# Reshaping a minibinder against a bacterial transporter ATPase

Our target was the ATPase component of a bacterial hydroxymethylpyrimidine ABC transporter.

Target sequence: MLAQDEILATFQLTAVRDKYPHELSGGMRQRVALLRTYLFGHKLFLLDEAFSALDEMTKMELHAWYLEIHKQLQLTTLIITHSIEEALSLSDRIYILKNRPGQIVSEIKLDWSEDEDKEVQKIAYKRQILAELGLDK

Starting binder: MSELQKKLVDKAADEVLKEFLEDNPEEAGIDKEKEREEIFGRIAEFIDILRKKGDEPVLLAVANSNYDLASGIGRAAVEIIRELEEAAKNQ

In silico complex, binder last:
Amino acid sequence: MLAQDEILATFQLTAVRDKYPHELSGGMRQRVALLRTYLFGHKLFLLDEAFSALDEMTKMELHAWYLEIHKQLQLTTLIITHSIEEALSLSDRIYILKNRPGQIVSEIKLDWSEDEDKEVQKIAYKRQILAELGLDK
Amino acid sequence: MSELQKKLVDKAADEVLKEFLEDNPEEAGIDKEKEREEIFGRIAEFIDILRKKGDEPVLLAVANSNYDLASGIGRAAVEIIRELEEAAKNQ
């Protein structure tokens, strides 16, 4: 288990250690909430539309931050989102839920090739996801 | 699945269905027993997926047509896994 100072550094919260809750940005409050989950002893995280209320710049910063702590702490994360872009940015494997009660209709393992432009690959995966959801043309 | 896991999933399926019907009163006419059984199966399925070690550190469910059920199913799976881990520590 990490020492308190090491845990704050790992979550990139050292700079806000002495701040009151109202002094924290929305992005920093999200980081504190995830730190509290980790300190409770759980390595299984649920992100249920966790970033949807944030502006795009803050959301991008939180995505990069979460990917870093997730790797460092070897967390397992379930993300529930309706955002295809978020799914492609954050996950290694996508389960597409459709119909009631959210049946898994497709499983997509993201396997990024170094030989092809990542943005081209994102477009291909996005089209695949839209097709599975019945939202393509 | 263990007897404890089965009991927890059973209880969670009831709770997920109840919350769904409260949020969607127009669905009062569905086959509740069939829907409950399917919710039970989905919770169990996600528990199996999430307990897979080490090679799938980030998973995502993308839901289009019934997001409230996806959230309930996901929360139940995570909470049950956490509870099973806590029970194991008491050994």

Every structure and outcome here was computed, and none was measured in an experiment.

## E45L+Y67G+R82K

With E45L+Y67G+R82K, the binder's predicted engagement with the target was severely impaired. Its Tyr67 had hydrogen-bonded to the target's Asp48 and packed against Glu49, Ile80 and Thr81, and glycine kept none of that. Lys82 lost arginine's hold on target His42 and Leu44, while Leu45 moved from target Ile104 to Leu46 in a different pose. Losing the aromatic ring was a plausible cause, though the swaps were not separated.

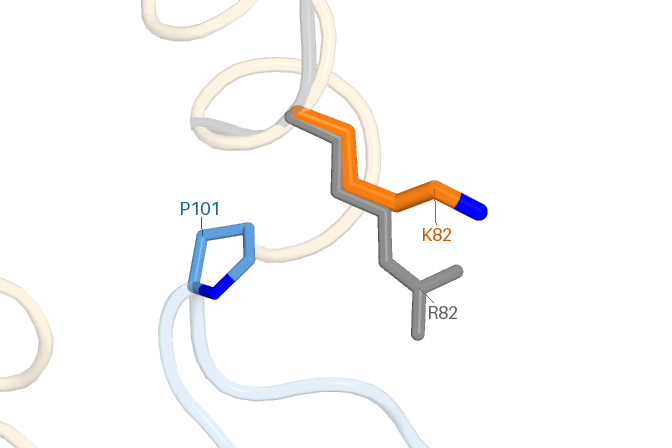
R82K near target Pro101, with the old binder laid onto the new pose, the old side chain gray, the new one orange and target residues blue. Here and below, any dashes link polar atoms that lie close in one sampled model; some don't hold up in repeat predictions, and the text doesn't count them.

## P57I+A70M

In our computational screen, P57I+A70M was predicted to weaken binding sharply. The binder's Pro57 had only grazed target His70, Leu75 and Asp92, and its Ala70 had grazed Ile80 and Leu97. The variant had no reliable pose, so contacts could not tell us why.

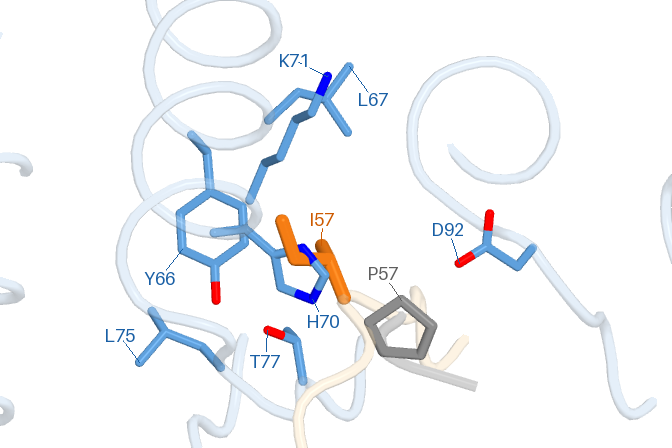
P57I near target Tyr66, His70 and Asp92, with the variant laid onto the earlier pose.

## P57K+L60Y

Predicted affinity after P57K+L60Y stood below that of the current lead, still the starting binder. Lys57 reached target His70 and Asp92, and Tyr60 paired its backbone with target Tyr95, where both old residues had made only glancing contact. But the pose shifted, and binder Phe20 left target Arg100. New contacts alone did not make a better design.

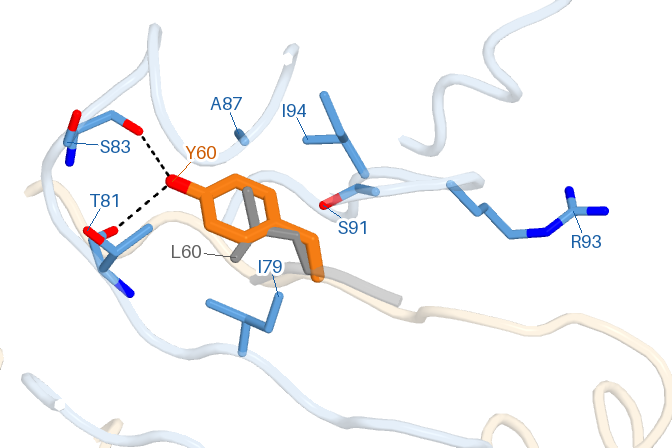
L60Y near target Ile79, Ser91 and Arg93.

## E35V+A61I+N64T

When E35V+A61I+N64T was introduced, modelled binding declined steeply. Valine lost Glu35's salt bridge to target Arg100. Positions 61 and 64 had hardly engaged before; now Ile61 packed against target Ile79, Thr81, Ala87 and Ser91, and Thr64 hydrogen-bonded to Leu75 and Thr76. These contacts belonged to a different pose, making blame hard to assign.

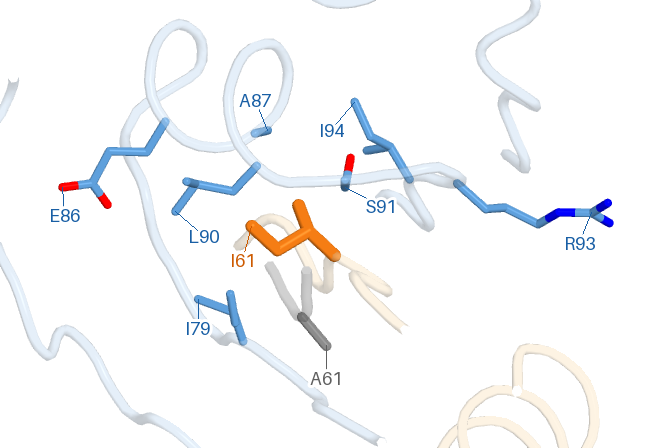
A61I near target Ile79, Ala87 and Ser91, with the old binder laid onto the new pose.

## E35D+E38I

Once the binder took on E35D+E38I, its expected engagement was impaired. Asp35 kept the negative charge but not the salt bridge to target Arg100. Position 38, in the same helix, traded target Pro101 for Leu44 as the binder settled into another pose.

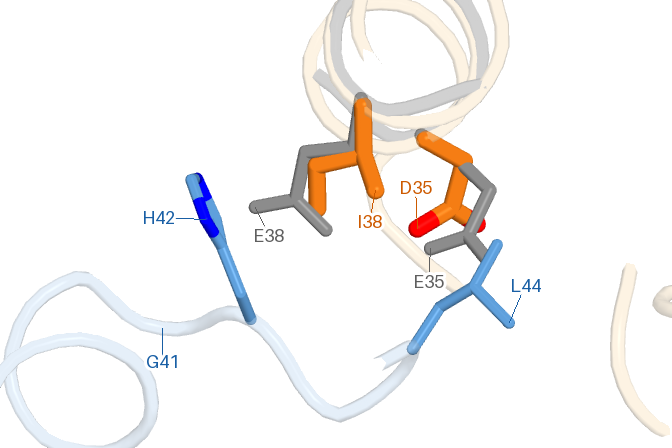
E38I and E35D near target His42 and Leu44, with the old binder laid onto the new pose.

## G54P+P57I

Our screen predicted that G54P+P57I would strengthen binding, and it became the current lead. Pro54 merely brushed target Thr76, where glycine had made no steady contact. Ile57, however, packed among target Tyr66, His70, Thr77, Ile79, Leu90 and Ser91, and paired its backbone with Asp92 and Arg93. Binder Glu56 also paired with target Thr77.

Isoleucine suits a strand and offers the backbone NH that proline lacks, which probably helped the binder's strand join the target's. The same swap had fared badly alongside A70M, so its company mattered.

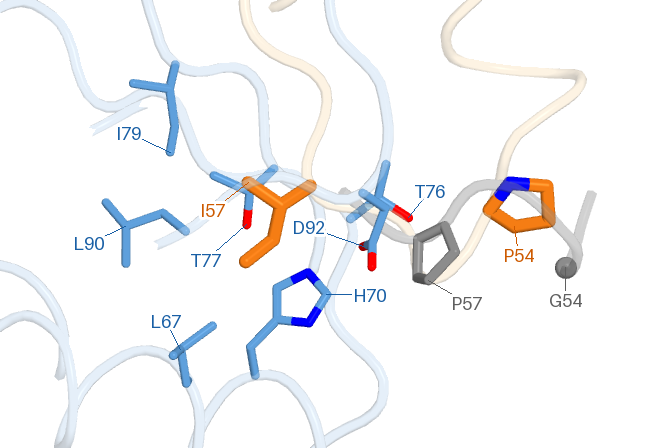
P57I and G54P near target His70, Thr76 and Ile79, with the old binder laid onto the new pose.

## I39D+V58I+L60F

Computed affinity after I39D+V58I+L60F fell far below the current lead's. The binder's Val58 and Leu60 had paired with the target backbone at Thr77 and Ile79. In a different pose, Ile58 and Phe60 paired with Leu97 and Tyr95 instead, and Asp39 met Leu44 where isoleucine had met Pro101. The altered strand pairing may have been costly, but no single swap could be blamed.

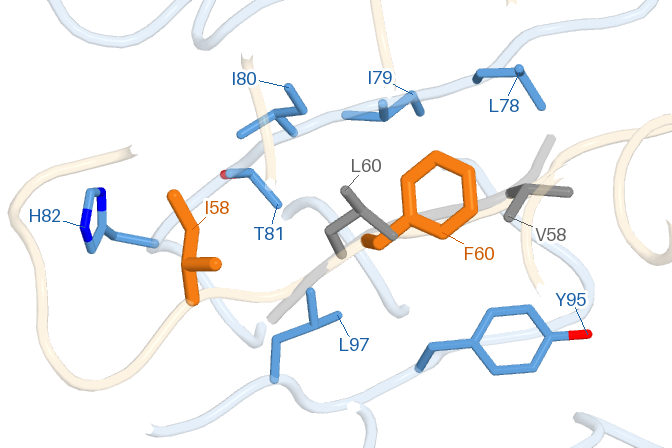
L60F and V58I near target Ile79, Tyr95 and Leu97.

## K53H+D55N+N66D

With K53H+D55N+N66D introduced, predicted binding improved, and we carried all three forward. The binder's Lys53 had placed a positive charge beside target Arg93; the largely neutral histidine hydrogen-bonded to it instead. Asn55, whose amide can donate where aspartate cannot, added a hydrogen bond to the backbone of target Gln74. Those gains presumably outweighed Asp66 losing asparagine's bond to target Asn99.

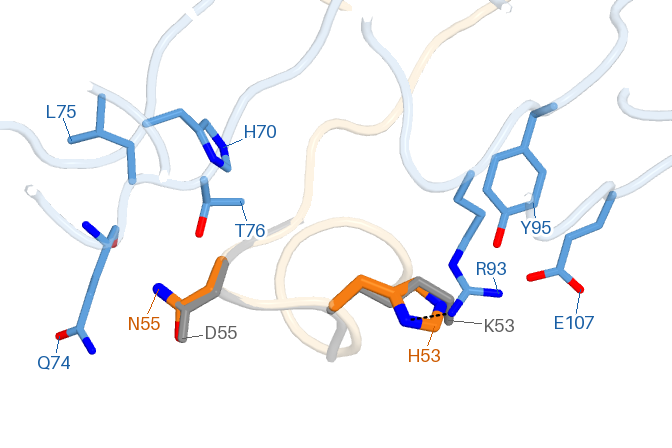
D55N and K53H near target Gln74, Thr76 and Arg93.

## E35R+L59G+A61I

On taking E35R+L59G+A61I, the binder was predicted to engage the target better, and this became the current lead. Gly59 kept its backbone pairing but gave up leucine's packing, including that on target Ala87 and Ile94. Ile61 now covered those two, plus Ile84 and Ile129, where alanine had offered only backbone bonds. Glycine may have made room for it, since A61I had earlier accompanied a steep decline with Leu59 present.

Arg35 made no steady contact, and binder Glu27 also let go of target Arg100, so those salt bridges appeared dispensable here.

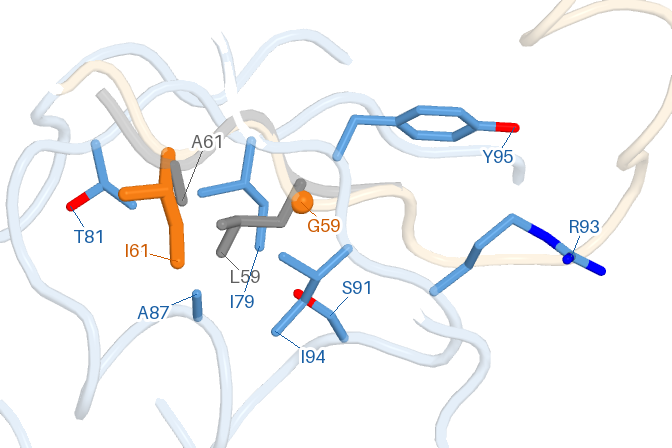
A61I and L59G near target Ala87, Ile94 and Tyr95.

## V58L+A70L+V78D

In the screen, V58L+A70L+V78D was predicted to weaken binding. Leu58 kept its backbone bonds but packed on target Arg93 instead of Tyr95, and Leu70 reached target Leu97, which alanine had only grazed. Binder Val78 had rested on target Leu44 and Leu78, and aspartate kept only Leu44. A charge against those leucines was probably unfavorable.

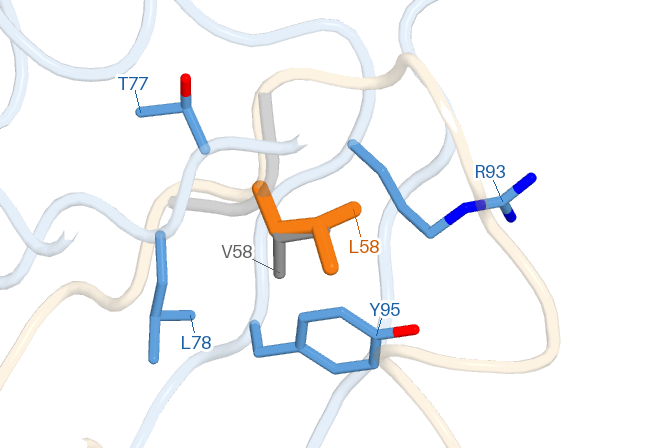
V58L near target Arg93 and Tyr95.

## H53K+N55D+I57P

Modelled affinity after H53K+N55D+I57P stood far below that of the current lead. This step undid three earlier swaps. Lys53 again set like charge beside target Arg93, Asp55 lost the bonds to Gln74 and Thr76, and Pro57 no longer packed on Tyr66, Thr77 or Ile79. That supported the importance of this stretch as a group.

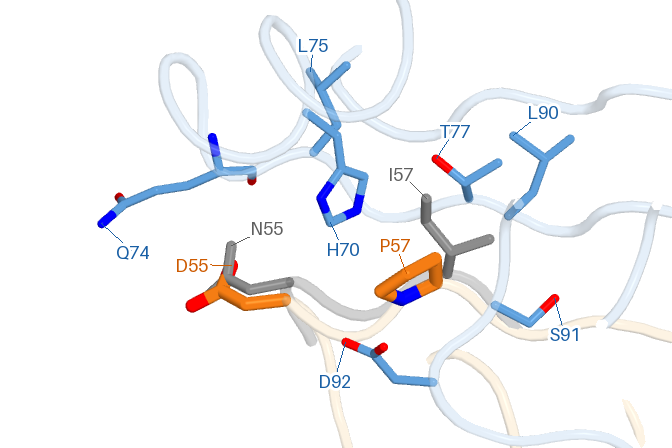
I57P and N55D near target His70, Gln74 and Thr77.

## N55T+L60F

When N55T+L60F went in, computed binding held about steady, and the lead stayed. Thr55 kept the backbone bond to target Thr76 and packed on Gln74 instead of hydrogen-bonding to it. Phe60 preserved the strand pairing while trading target Ile80 and Leu97 for Leu78 and Ile104. Phenylalanine could evidently fit here, despite its part in an earlier change of pose.

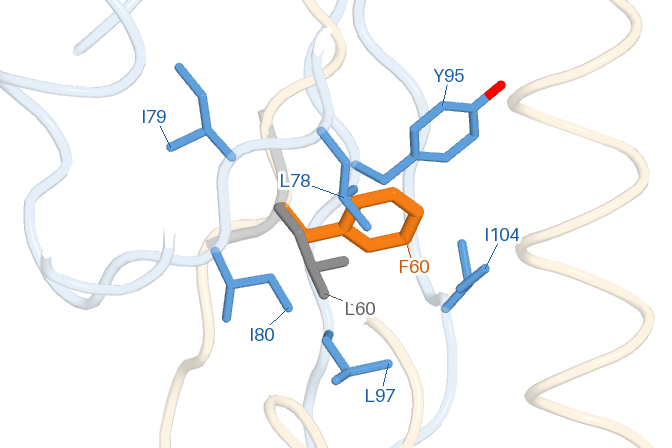
L60F near target Leu78, Tyr95 and Ile104.

## F46N+E86W

With F46N+E86W, engagement was expected to be roughly preserved, and neither swap was kept. Asn46 lost the ring's packing on target Leu97 and Ile104, while Trp86 made no steady contact where glutamate had brushed His42. Binder Arg42 picked up target Leu97, perhaps compensating.

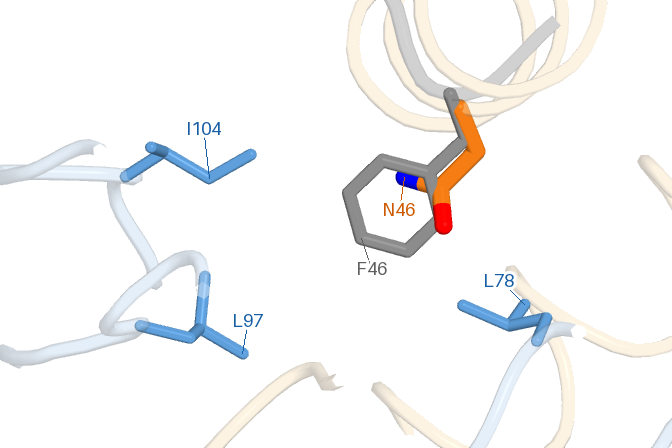
F46N near target Leu78, Leu97 and Ile104.

## L50N+P54R+I81G

Our screen predicted that L50N+P54R+I81G would leave binding essentially unchanged, so the lead stood. Position 50 moved from target Leu78 to Leu44, Gly81 gave up most of isoleucine's contact with Leu44, and Arg54 brushed Thr76 just as proline had. None of the three old side chains seemed essential by this stage.

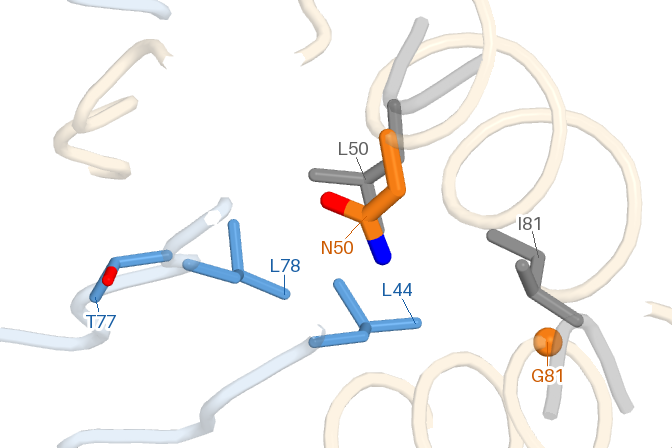
L50N and I81G near target Leu44 and Leu78.

## R42Y+I57T+R82S

Predicted affinity after R42Y+I57T+R82S was below the current lead's. Tyr42 lost arginine's hydrogen bond to the backbone of target Gly102, and Ser82 lost the one to Leu44. Thr57 kept most of isoleucine's contacts and added hydrogen bonds to target Tyr66 and His70. Either the missing arginines or a more polar residue in that pocket could have been responsible.

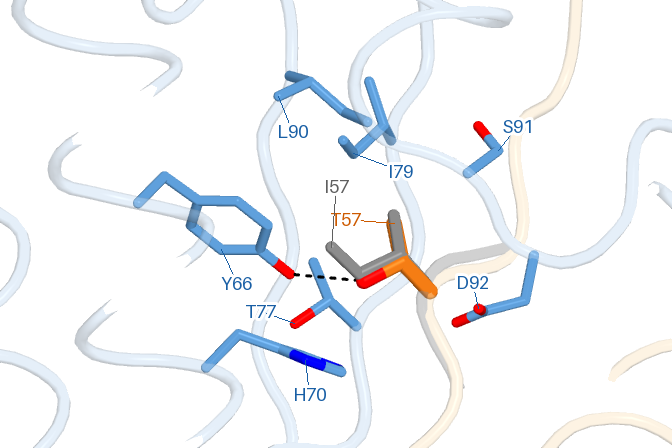
I57T near target Tyr66, His70 and Ile79.

## A63E+E86Y

When A63E+E86Y was introduced, modelled binding stayed about level, and the lead was retained. Glu63 exchanged alanine's backbone pairing with target Leu97 and packing on Leu133 for contacts with Lys98 and Asn99. Tyr86, like tryptophan before it, found no steady partner. Binder Glu27 regained its salt bridge to target Arg100, with no net benefit.

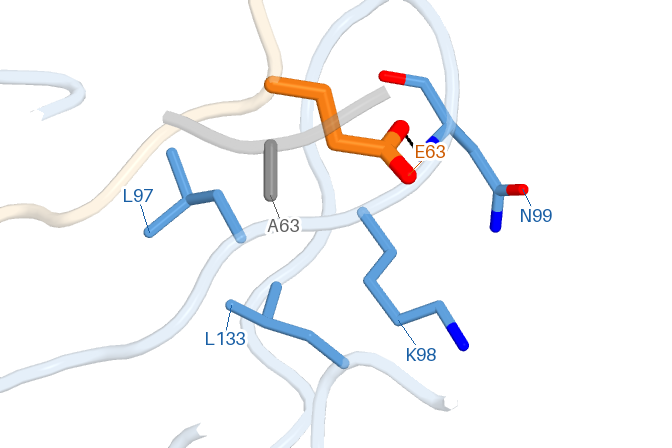
A63E near target Leu97, Lys98 and Asn99.

## I49R+E56L+V78A

After the binder took on I49R+E56L+V78A, its predicted engagement was impaired. Arg49 kept isoleucine's contact with target Tyr95 and added Ile104. Leu56, however, lost glutamate's salt bridge to target Arg93 and its backbone bond to His70. Ala78, like aspartate earlier, failed to reach target Leu78. Either loss might have explained the decline.

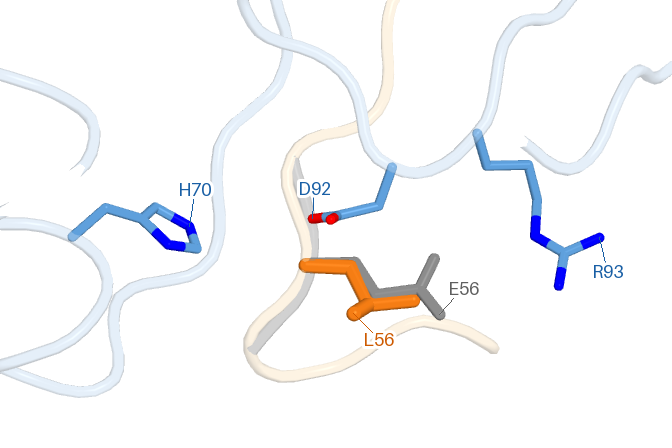
E56L near target His70, Asp92 and Arg93.

## What this target wants from a binder

The best design carried E35R+K53H+G54P+D55N+P57I+L59G+A61I+N66D. It had a confidently modelled interface and was predicted to bind far better than the start.

Final binder: MSELQKKLVDKAADEVLKEFLEDNPEEAGIDKEKRREEIFGRIAEFIDILRKHPNEIVGLIVANSDYDLASGIGRAAVEIIRELEEAAKNQ

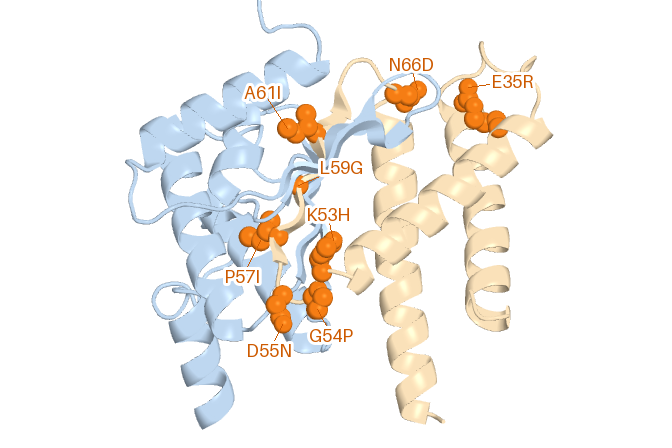
The whole final complex, with the target pale blue, the binder pale orange and side chains that differ from the start as orange spheres.

The predictions favored a binder strand, residues 56 to 63, paired with the target backbone on both sides, along Thr77 to Thr81 and Asp92 to Leu97. They favored branched hydrophobic side chains at binder positions 57 and 61, the latter together with glycine at 59, and accepted leucine or phenylalanine at 60. Near target Arg93, they favored the binder's neutral His53 and acidic Glu56, with an uncharged polar residue at 55.

On the binder's helices, the predictions favored keeping Tyr67 by target Asp48, Val78 against the target's leucines, and Arg42 and Arg82 bonded to its backbone. Binder positions 46, 50, 54, 63, 81 and 86 looked more forgiving, and salt bridges to target Arg100 looked optional.

The things to avoid in the binder appeared to be lysine at 53, proline at 57, a charged or tiny residue at 78, and possibly extra bulk at 58 or 70. Because swaps always came in groups, each of these preferences remained an inference.